Researcher: What surface does the nanobody cover on this bacterial ferredoxin?

Modeller: Mostly beta strands and a connecting loop, with hydrophobic side chains among charged ones. Nothing is measured in a lab: the structures are computed, and each effect is judged from a predicted interface.

Researcher: The target sequence is MPYLKFLKAGVTVHFDTSIRLLELDEHVTFGCRAGNCGACTIRVVEGHQHLSATTPREKRLFTLTGETDPSVRLACQCKAYGDVVLHEIN

The starting nanobody, numbered sequentially rather than by an antibody scheme, is QVQLAESGGGLVQPGGSLRLSCSASGGIDNIYYDGWYRQAPGKQRELVASIILIEGIETNYADSVKGRFTISRDNVEKRVYLEMNNLKPEDTAVYYCNAIDRNNDYWGQGTQVTVSS

In silico complex, binder last:
């Protein structure tokens, strides 16, 4: 089964085929849930290829905040299709 | 402030071997992730090997290095190693170690590995 590993919380979540990271609010802090704030910011340590593409909302926010690290994502905008290791920045 | 330091890089012929070492100033406890990354000129930094220490121990390798490279951790010396065998010119890069504890992401300054005739 594919997994998500949360390095700050120290937990592993297993899922069958895919999972939206919005479904994991017990492990990630969410604010607006619409990509308008940075409350759900994560760094994708491994498995970038297993995440849905960066959304226009993420690109807009990252431009406004000056975020240039390509491994940084908003969890509320992510769907995982395979193994991912992430580090929560909240 | 913790800093990571890589050592063991250098110039080697194709087919040769090197062992990279990564150590931390001031000690690092409660590490959940150890990684080796590399970056060749004009390319993005890529994962080479990792140890994930969340609910057990898991190691991962890039496809390009499987069977040739081995990551390991010495908990007594608090060092992380990358043993590189059967080196190829395409392995030429600056190699960086990465360690992640609960709240912090640490990187070294890098060590050059050059594989050339």

Should I prioritize a trial with valine in place of Ile54, aspartate in place of Glu55 and aspartate in place of Asn103?

Modeller: Yes, predicted binding rises, and this becomes the incumbent. In CDR2, Val54 keeps the backbone hydrogen bond to target Lys5 but leaves Leu7. Glu55 rests against target Val11, whereas the shorter Asp55 hydrogen-bonds to Thr12. In CDR3, Asp103 turns a glancing contact into a salt bridge with target Lys8. The new polar bonds plausibly help, though no replacement is isolated.

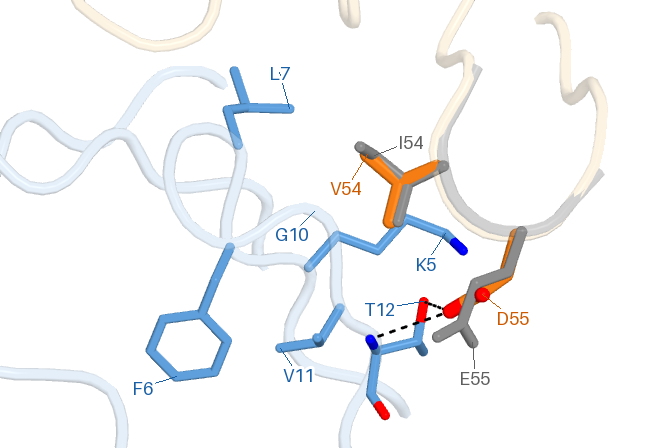
Valine in place of Ile54 and aspartate in place of Glu55 near target Lys5, Val11 and Thr12, with old side chains gray, new ones orange and target residues blue. The close-ups each come from a single predicted structure, whose polar contacts are dashed; the text counts only contacts that most of the models share.

Researcher: Verdict on tyrosine in place of Arg102 with phenylalanine in place of Asp103?

Modeller: Strongly detrimental, by prediction. Tyr102 lies against target Lys8 but lacks arginine's backbone hydrogen bond to His87. Phe103 gives up the salt bridge and only brushes that histidine. Adjacent rings may suit this polar patch poorly.

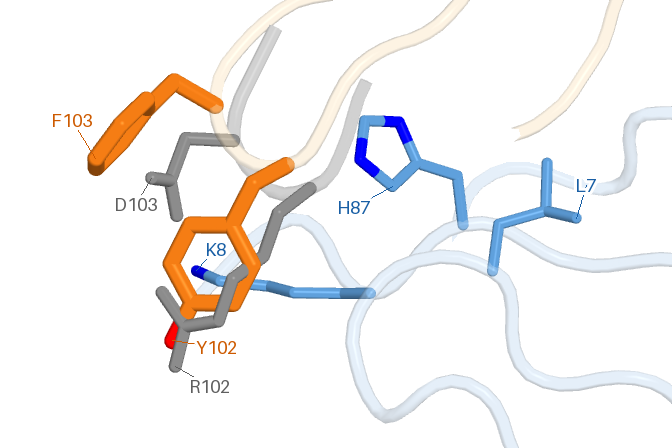
Tyrosine in place of Arg102 and phenylalanine in place of Asp103, with target Lys8 and His87.

Researcher: What would you expect from leucine in place of Ile52 and asparagine in place of Asp55?

Modeller: Probably much weaker binding. In the incumbent, Ile52 packs against target Lys5 and Val85, and Asp55 bonds to Thr12. The variant has no reliable placement, so I cannot say whether altered branching or lost charge matters more.

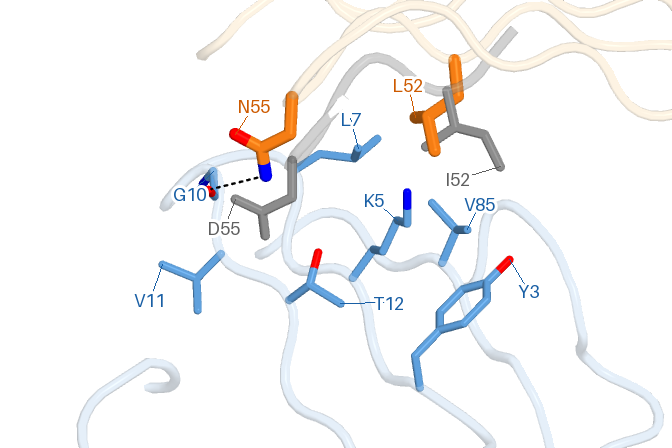
Leucine in place of Ile52 and asparagine in place of Asp55, with target Lys5, Thr12 and Val85.

Researcher: Do proline in place of Ile52, lysine in place of Arg102 and glutamate in place of Asp103 tighten or loosen the modelled complex?

Modeller: They loosen it greatly, leaving no trustworthy pose. The original residues engage target Lys5, Val85, His87 and Lys8. Both CDR3 charges are preserved, and proline may distort CDR2, but that is conjecture.

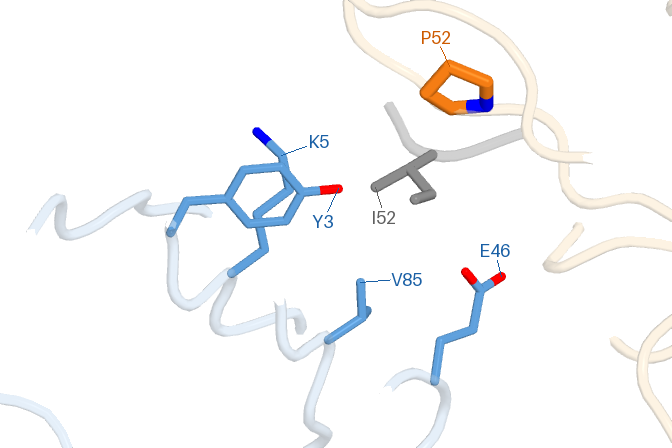
Proline in place of Ile52, laid onto the incumbent's pose near target Lys5 and Val85.

Researcher: Do arginine in place of Tyr33 and phenylalanine in place of Val54 leave binding intact?

Modeller: No, they impair predicted binding. In CDR1, Arg33 retains tyrosine's packing against target Leu7, Val45 and Glu46, and turns the hydrogen bond to Glu46 into a salt bridge. Phe54 touches more of the target but loses the backbone bond to Lys5. Perhaps its bulk displaces the loop.

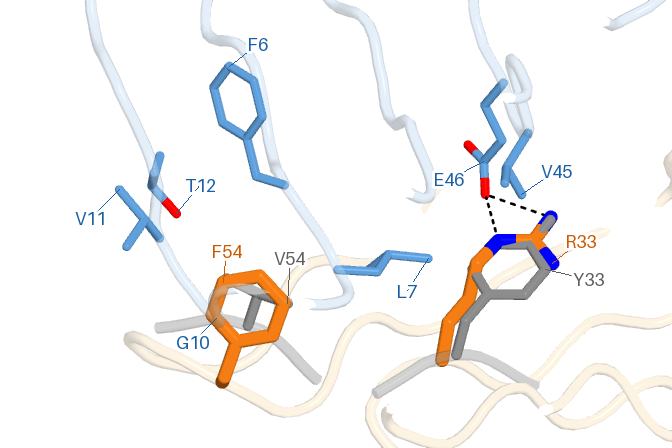
Phenylalanine in place of Val54 and arginine in place of Tyr33, with target Leu7, Val11 and Glu46.

Researcher: How does a variant with valine in place of Tyr32 and arginine in place of Asp103 compare with the incumbent?

Modeller: It is predicted to bind about equally, so the incumbent stays. Val32 keeps target Leu7 but leaves Gly10. Arg103 forfeits the salt bridge to target Lys8, while the binder's Arg102 gains a hydrogen bond to the backbone of target Ala9. That bridge seems dispensable, or is compensated here.

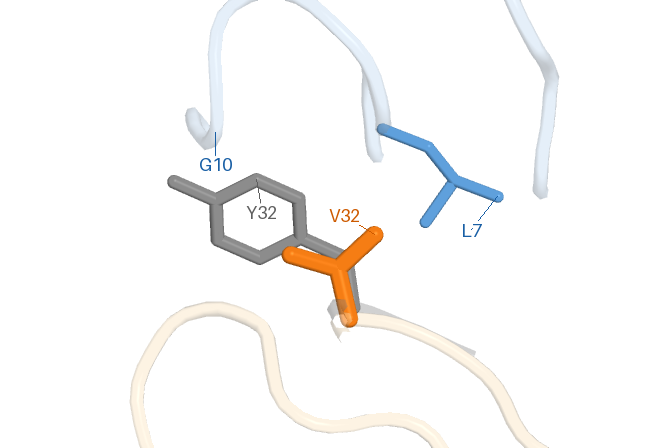
Valine in place of Tyr32, with target Leu7 and Gly10.

Researcher: Should I prioritize histidine in place of Val54 with tryptophan in place of Glu58?

Modeller: No, predicted binding falls sharply. Val54 sits against target Gly10 and Val11, and Glu58 hydrogen-bonds to target Tyr3. Larger rings might crowd these strands, but no dependable pose emerges to show it.

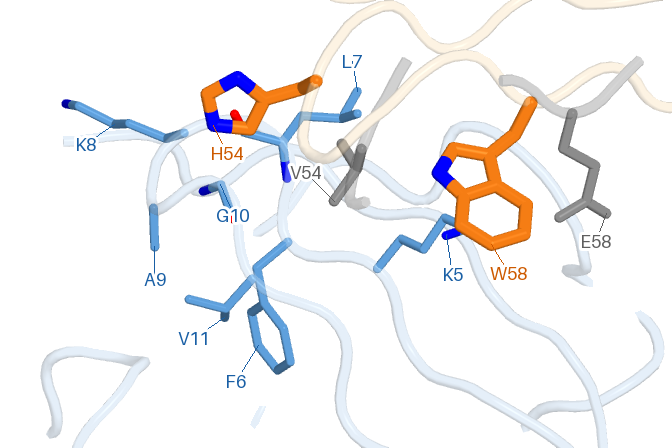
Histidine in place of Val54 and tryptophan in place of Glu58, with target Lys5, Gly10 and Val11.

Researcher: Verdict on leucine in place of Tyr32 with tyrosine in place of Leu53?

Modeller: Beneficial in the model, and both carry forward. Leu32 drops target Gly10 but keeps Leu7, a natural hydrophobic partner. Position 53 makes no lasting target contact either way, yet neighbouring Val54 now reaches that same leucine. The gain may come from better packing around it.

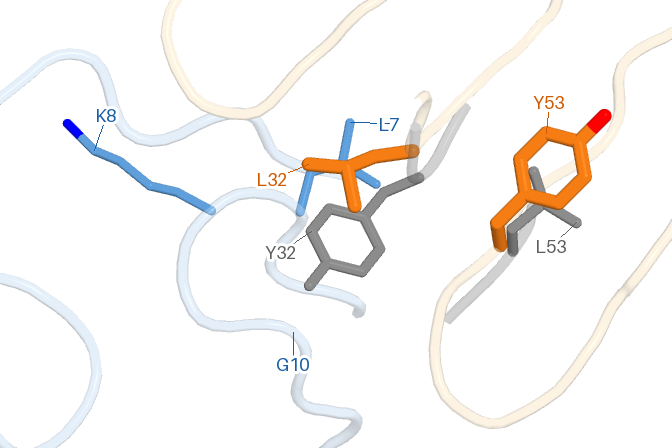
Leucine in place of Tyr32 and tyrosine in place of Leu53, with target Leu7 and Gly10.

Researcher: What would you expect from glycine in place of Asp55, threonine in place of Asp101 and arginine in place of Asp103?

Modeller: Probably far weaker binding, with no convincing pose. The aspartates bond to target Thr12, His87 and Lys8 respectively, Asp101 through its backbone. Arg103 is tolerated in an earlier trial, so I suspect the other replacements or the combined loss of negative charge.

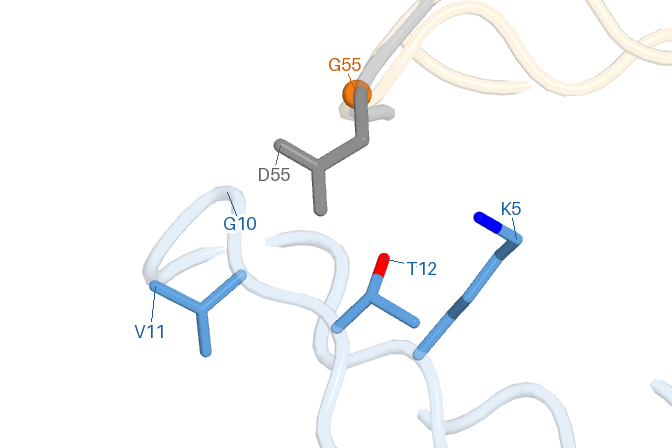
Glycine in place of Asp55, laid onto the incumbent's pose near target Val11 and Thr12.

Researcher: Do asparagine in place of Asp103 and leucine in place of Asp105 tighten or loosen the complex?

Modeller: Neither; the modelled strength is about unchanged, and the incumbent stands. Salt bridges give way to a hydrogen bond from Asn103 to target Lys8 and packing of Leu105 against target Arg43. The binder's Arg102 also gains a bond to that lysine's backbone. Neutral contacts apparently suffice, perhaps because exposed charges are well solvated anyway.

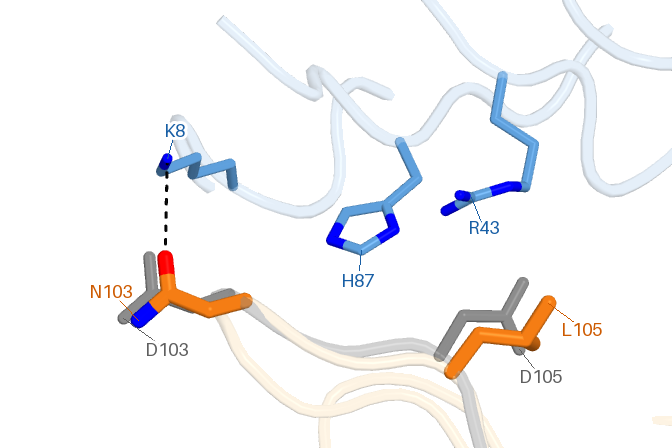
Asparagine in place of Asp103 and leucine in place of Asp105, with target Lys8 and Arg43.

Researcher: Do proline in place of Ile57 and asparagine in place of Asp105 leave binding intact?

Modeller: Yes, and predicted binding improves, making this the incumbent. Asn105 rests against target Arg43 without the former salt bridge. Neither residue at 57 steadily touches the target, though the binder's Ile52 picks up packing against target Val85. Proline might stiffen CDR2 usefully, but the contacts leave the cause open.

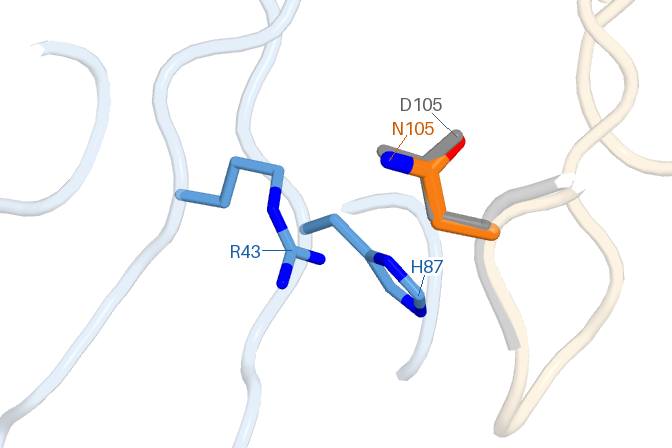
Asparagine in place of Asp105, with target Arg43 and His87.

Researcher: How does a variant with asparagine in place of Leu32, tryptophan in place of Ile100 and tyrosine in place of Arg102 compare?

Modeller: It is predicted to bind far more weakly. Asn32 trades packing on target Leu7 for a bond to its backbone, and Tyr102 leaves Lys8. Trp100 adds target Arg43 to isoleucine's partners, Leu7, Val45 and His87. Meanwhile, the binder's Tyr37, Glu58 and Asp101 lose bonds to target Val45, Lys5 and His87 respectively, suggesting that added bulk shifts the interface.

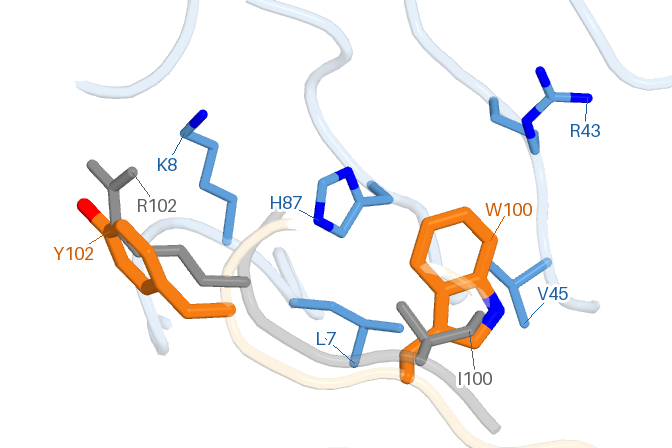
Tryptophan in place of Ile100 and tyrosine in place of Arg102, with target Leu7, Arg43 and His87.

Researcher: Should I prioritize phenylalanine in place of Leu32, glutamate in place of Ile52 and asparagine in place of Arg102?

Modeller: No, expected binding drops steeply and the placement is unresolved. The original residues pack against target Leu7, Lys5, Val85 and Lys8. A carboxylate beside that valine could be costly, though the replacements cannot be separated.

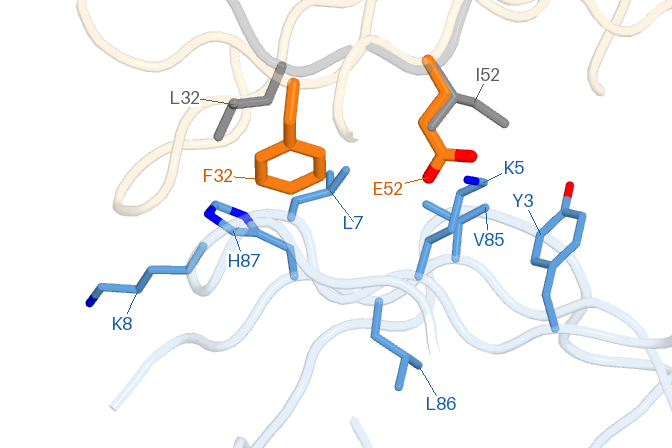
Glutamate in place of Ile52 and phenylalanine in place of Leu32, laid onto the incumbent's pose near target Lys5, Leu7 and Val85.

Researcher: Verdict on arginine in place of Asp101, methionine in place of Arg102 and serine in place of Asn104?

Modeller: Detrimental, as computed. Both backbone bonds to target His87 survive, and position 104 still only grazes it. Met102 keeps the packing against target Lys8 while removing a nearby like charge, so the contacts do not explain the decline.

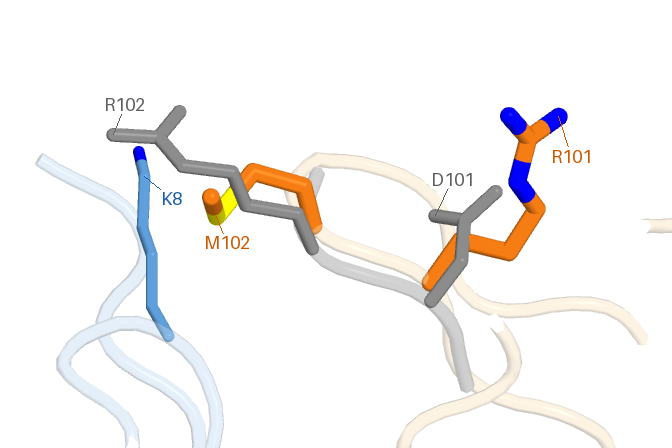
Methionine in place of Arg102 and arginine in place of Asp101, with target Lys8.

Researcher: What would you expect from threonine in place of Ile52 and threonine in place of Asp55?

Modeller: Probably no real change, so the incumbent remains. Thr52, beta-branched like isoleucine, keeps target Lys5 and Val85, adding Leu7 and a hydrogen bond to that lysine. Thr55 lets go of target Thr12, and the binder's Val54 and Glu58 lose hydrogen bonds to target Lys5 and Tyr3. Gains and losses may cancel.

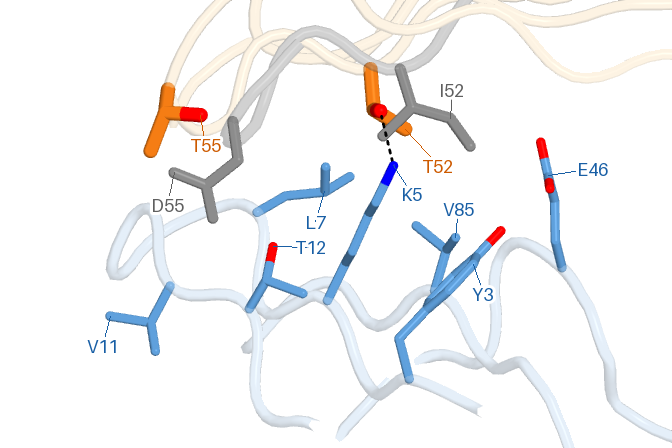
Threonine in place of both Ile52 and Asp55, with target Lys5, Thr12 and Val85.

Researcher: Do phenylalanine in place of Leu32, lysine in place of Arg102 and asparagine in place of Asp103 tighten or loosen the complex?

Modeller: They loosen the modelled complex. Phe32 extends from target Leu7 to Lys8, Lys102 keeps arginine's packing and backbone bond, and Asn103 reduces the salt bridge to a hydrogen bond. Asn103 is tolerated in an earlier trial, pointing tentatively to the other replacements.

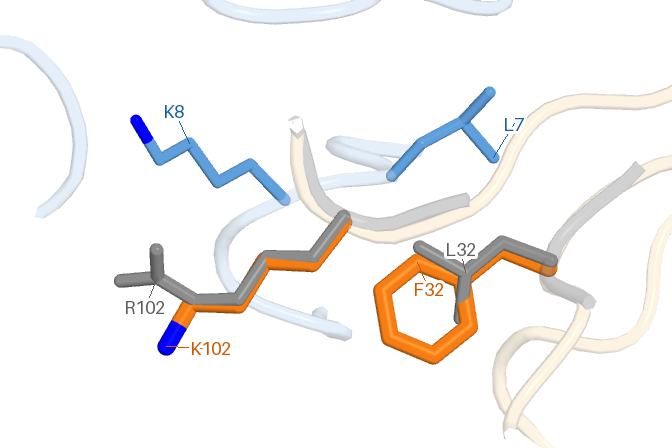
Lysine in place of Arg102 and phenylalanine in place of Leu32, with target Leu7 and Lys8.

Researcher: Do threonine in place of Val54, lysine in place of Glu58 and leucine in place of Arg102 leave binding intact?

Modeller: No, predicted binding suffers. Thr54 loses target Val11 and the backbone bond to Lys5. Lys58 abandons glutamate's bonds to target Tyr3 and Lys5, plausibly repelled by the latter. Leu102 preserves arginine's packing and backbone bond, but the binder's Ile52 slips off target Val85.

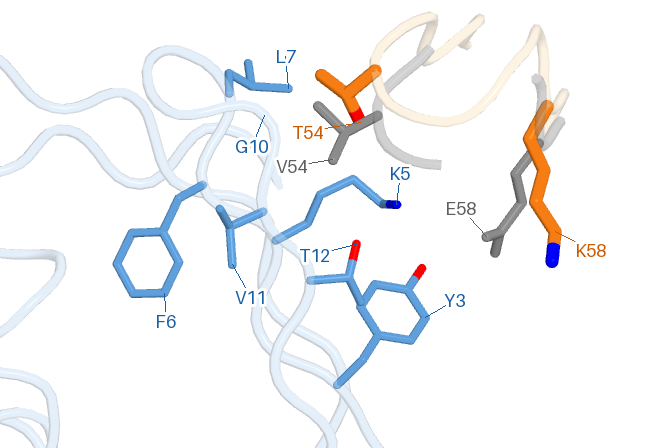
Threonine in place of Val54 and lysine in place of Glu58, with target Tyr3, Lys5 and Val11.

Researcher: Which design is best overall?

Modeller: The incumbent from the eleventh trial, carrying Leu32, Tyr53, Val54, Asp55, Pro57, Asp103 and Asn105. It is predicted to bind far better than the start, with a moderately confident interface.

Its sequence is QVQLAESGGGLVQPGGSLRLSCSASGGIDNILYDGWYRQAPGKQRELVASIIYVDGPETNYADSVKGRFTISRDNVEKRVYLEMNNLKPEDTAVYYCNAIDRDNNYWGQGTQVTVSS

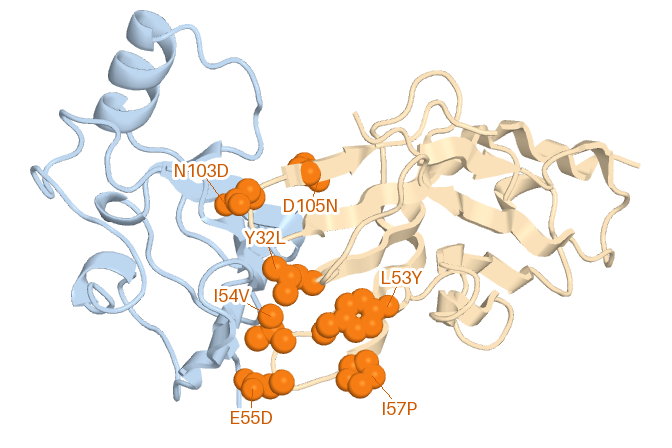
The final complex, with the target pale blue, the binder pale orange and side chains differing from the start as orange spheres.

Researcher: What does this target want from a binder?

Modeller: The predictions favor hydrophobic packing around target Leu7, from binder Leu32, Tyr33, Val54 and Ile100, bordered by hydrogen bonds. Binder Tyr33, Ser50 and Asn60 bond to target Glu46, Tyr37 to the Val45 backbone, and the CDR3 backbone to His87. Along the strands, they favor a beta-branched residue at binder position 52, a compact hydrophobe at 54, and glutamate at 58 facing target Tyr3 and Lys5. Binder Asp55 suits target Thr12 but appears replaceable, and positions 103 and 105 need not be acidic.

They disfavor rings at 54, tryptophan at 58 or 100, and lysine at 58. Every variant replacing binder Arg102 also fares worse, despite its like charge beside target Lys8. Since replacements always come in groups, each preference is an inference.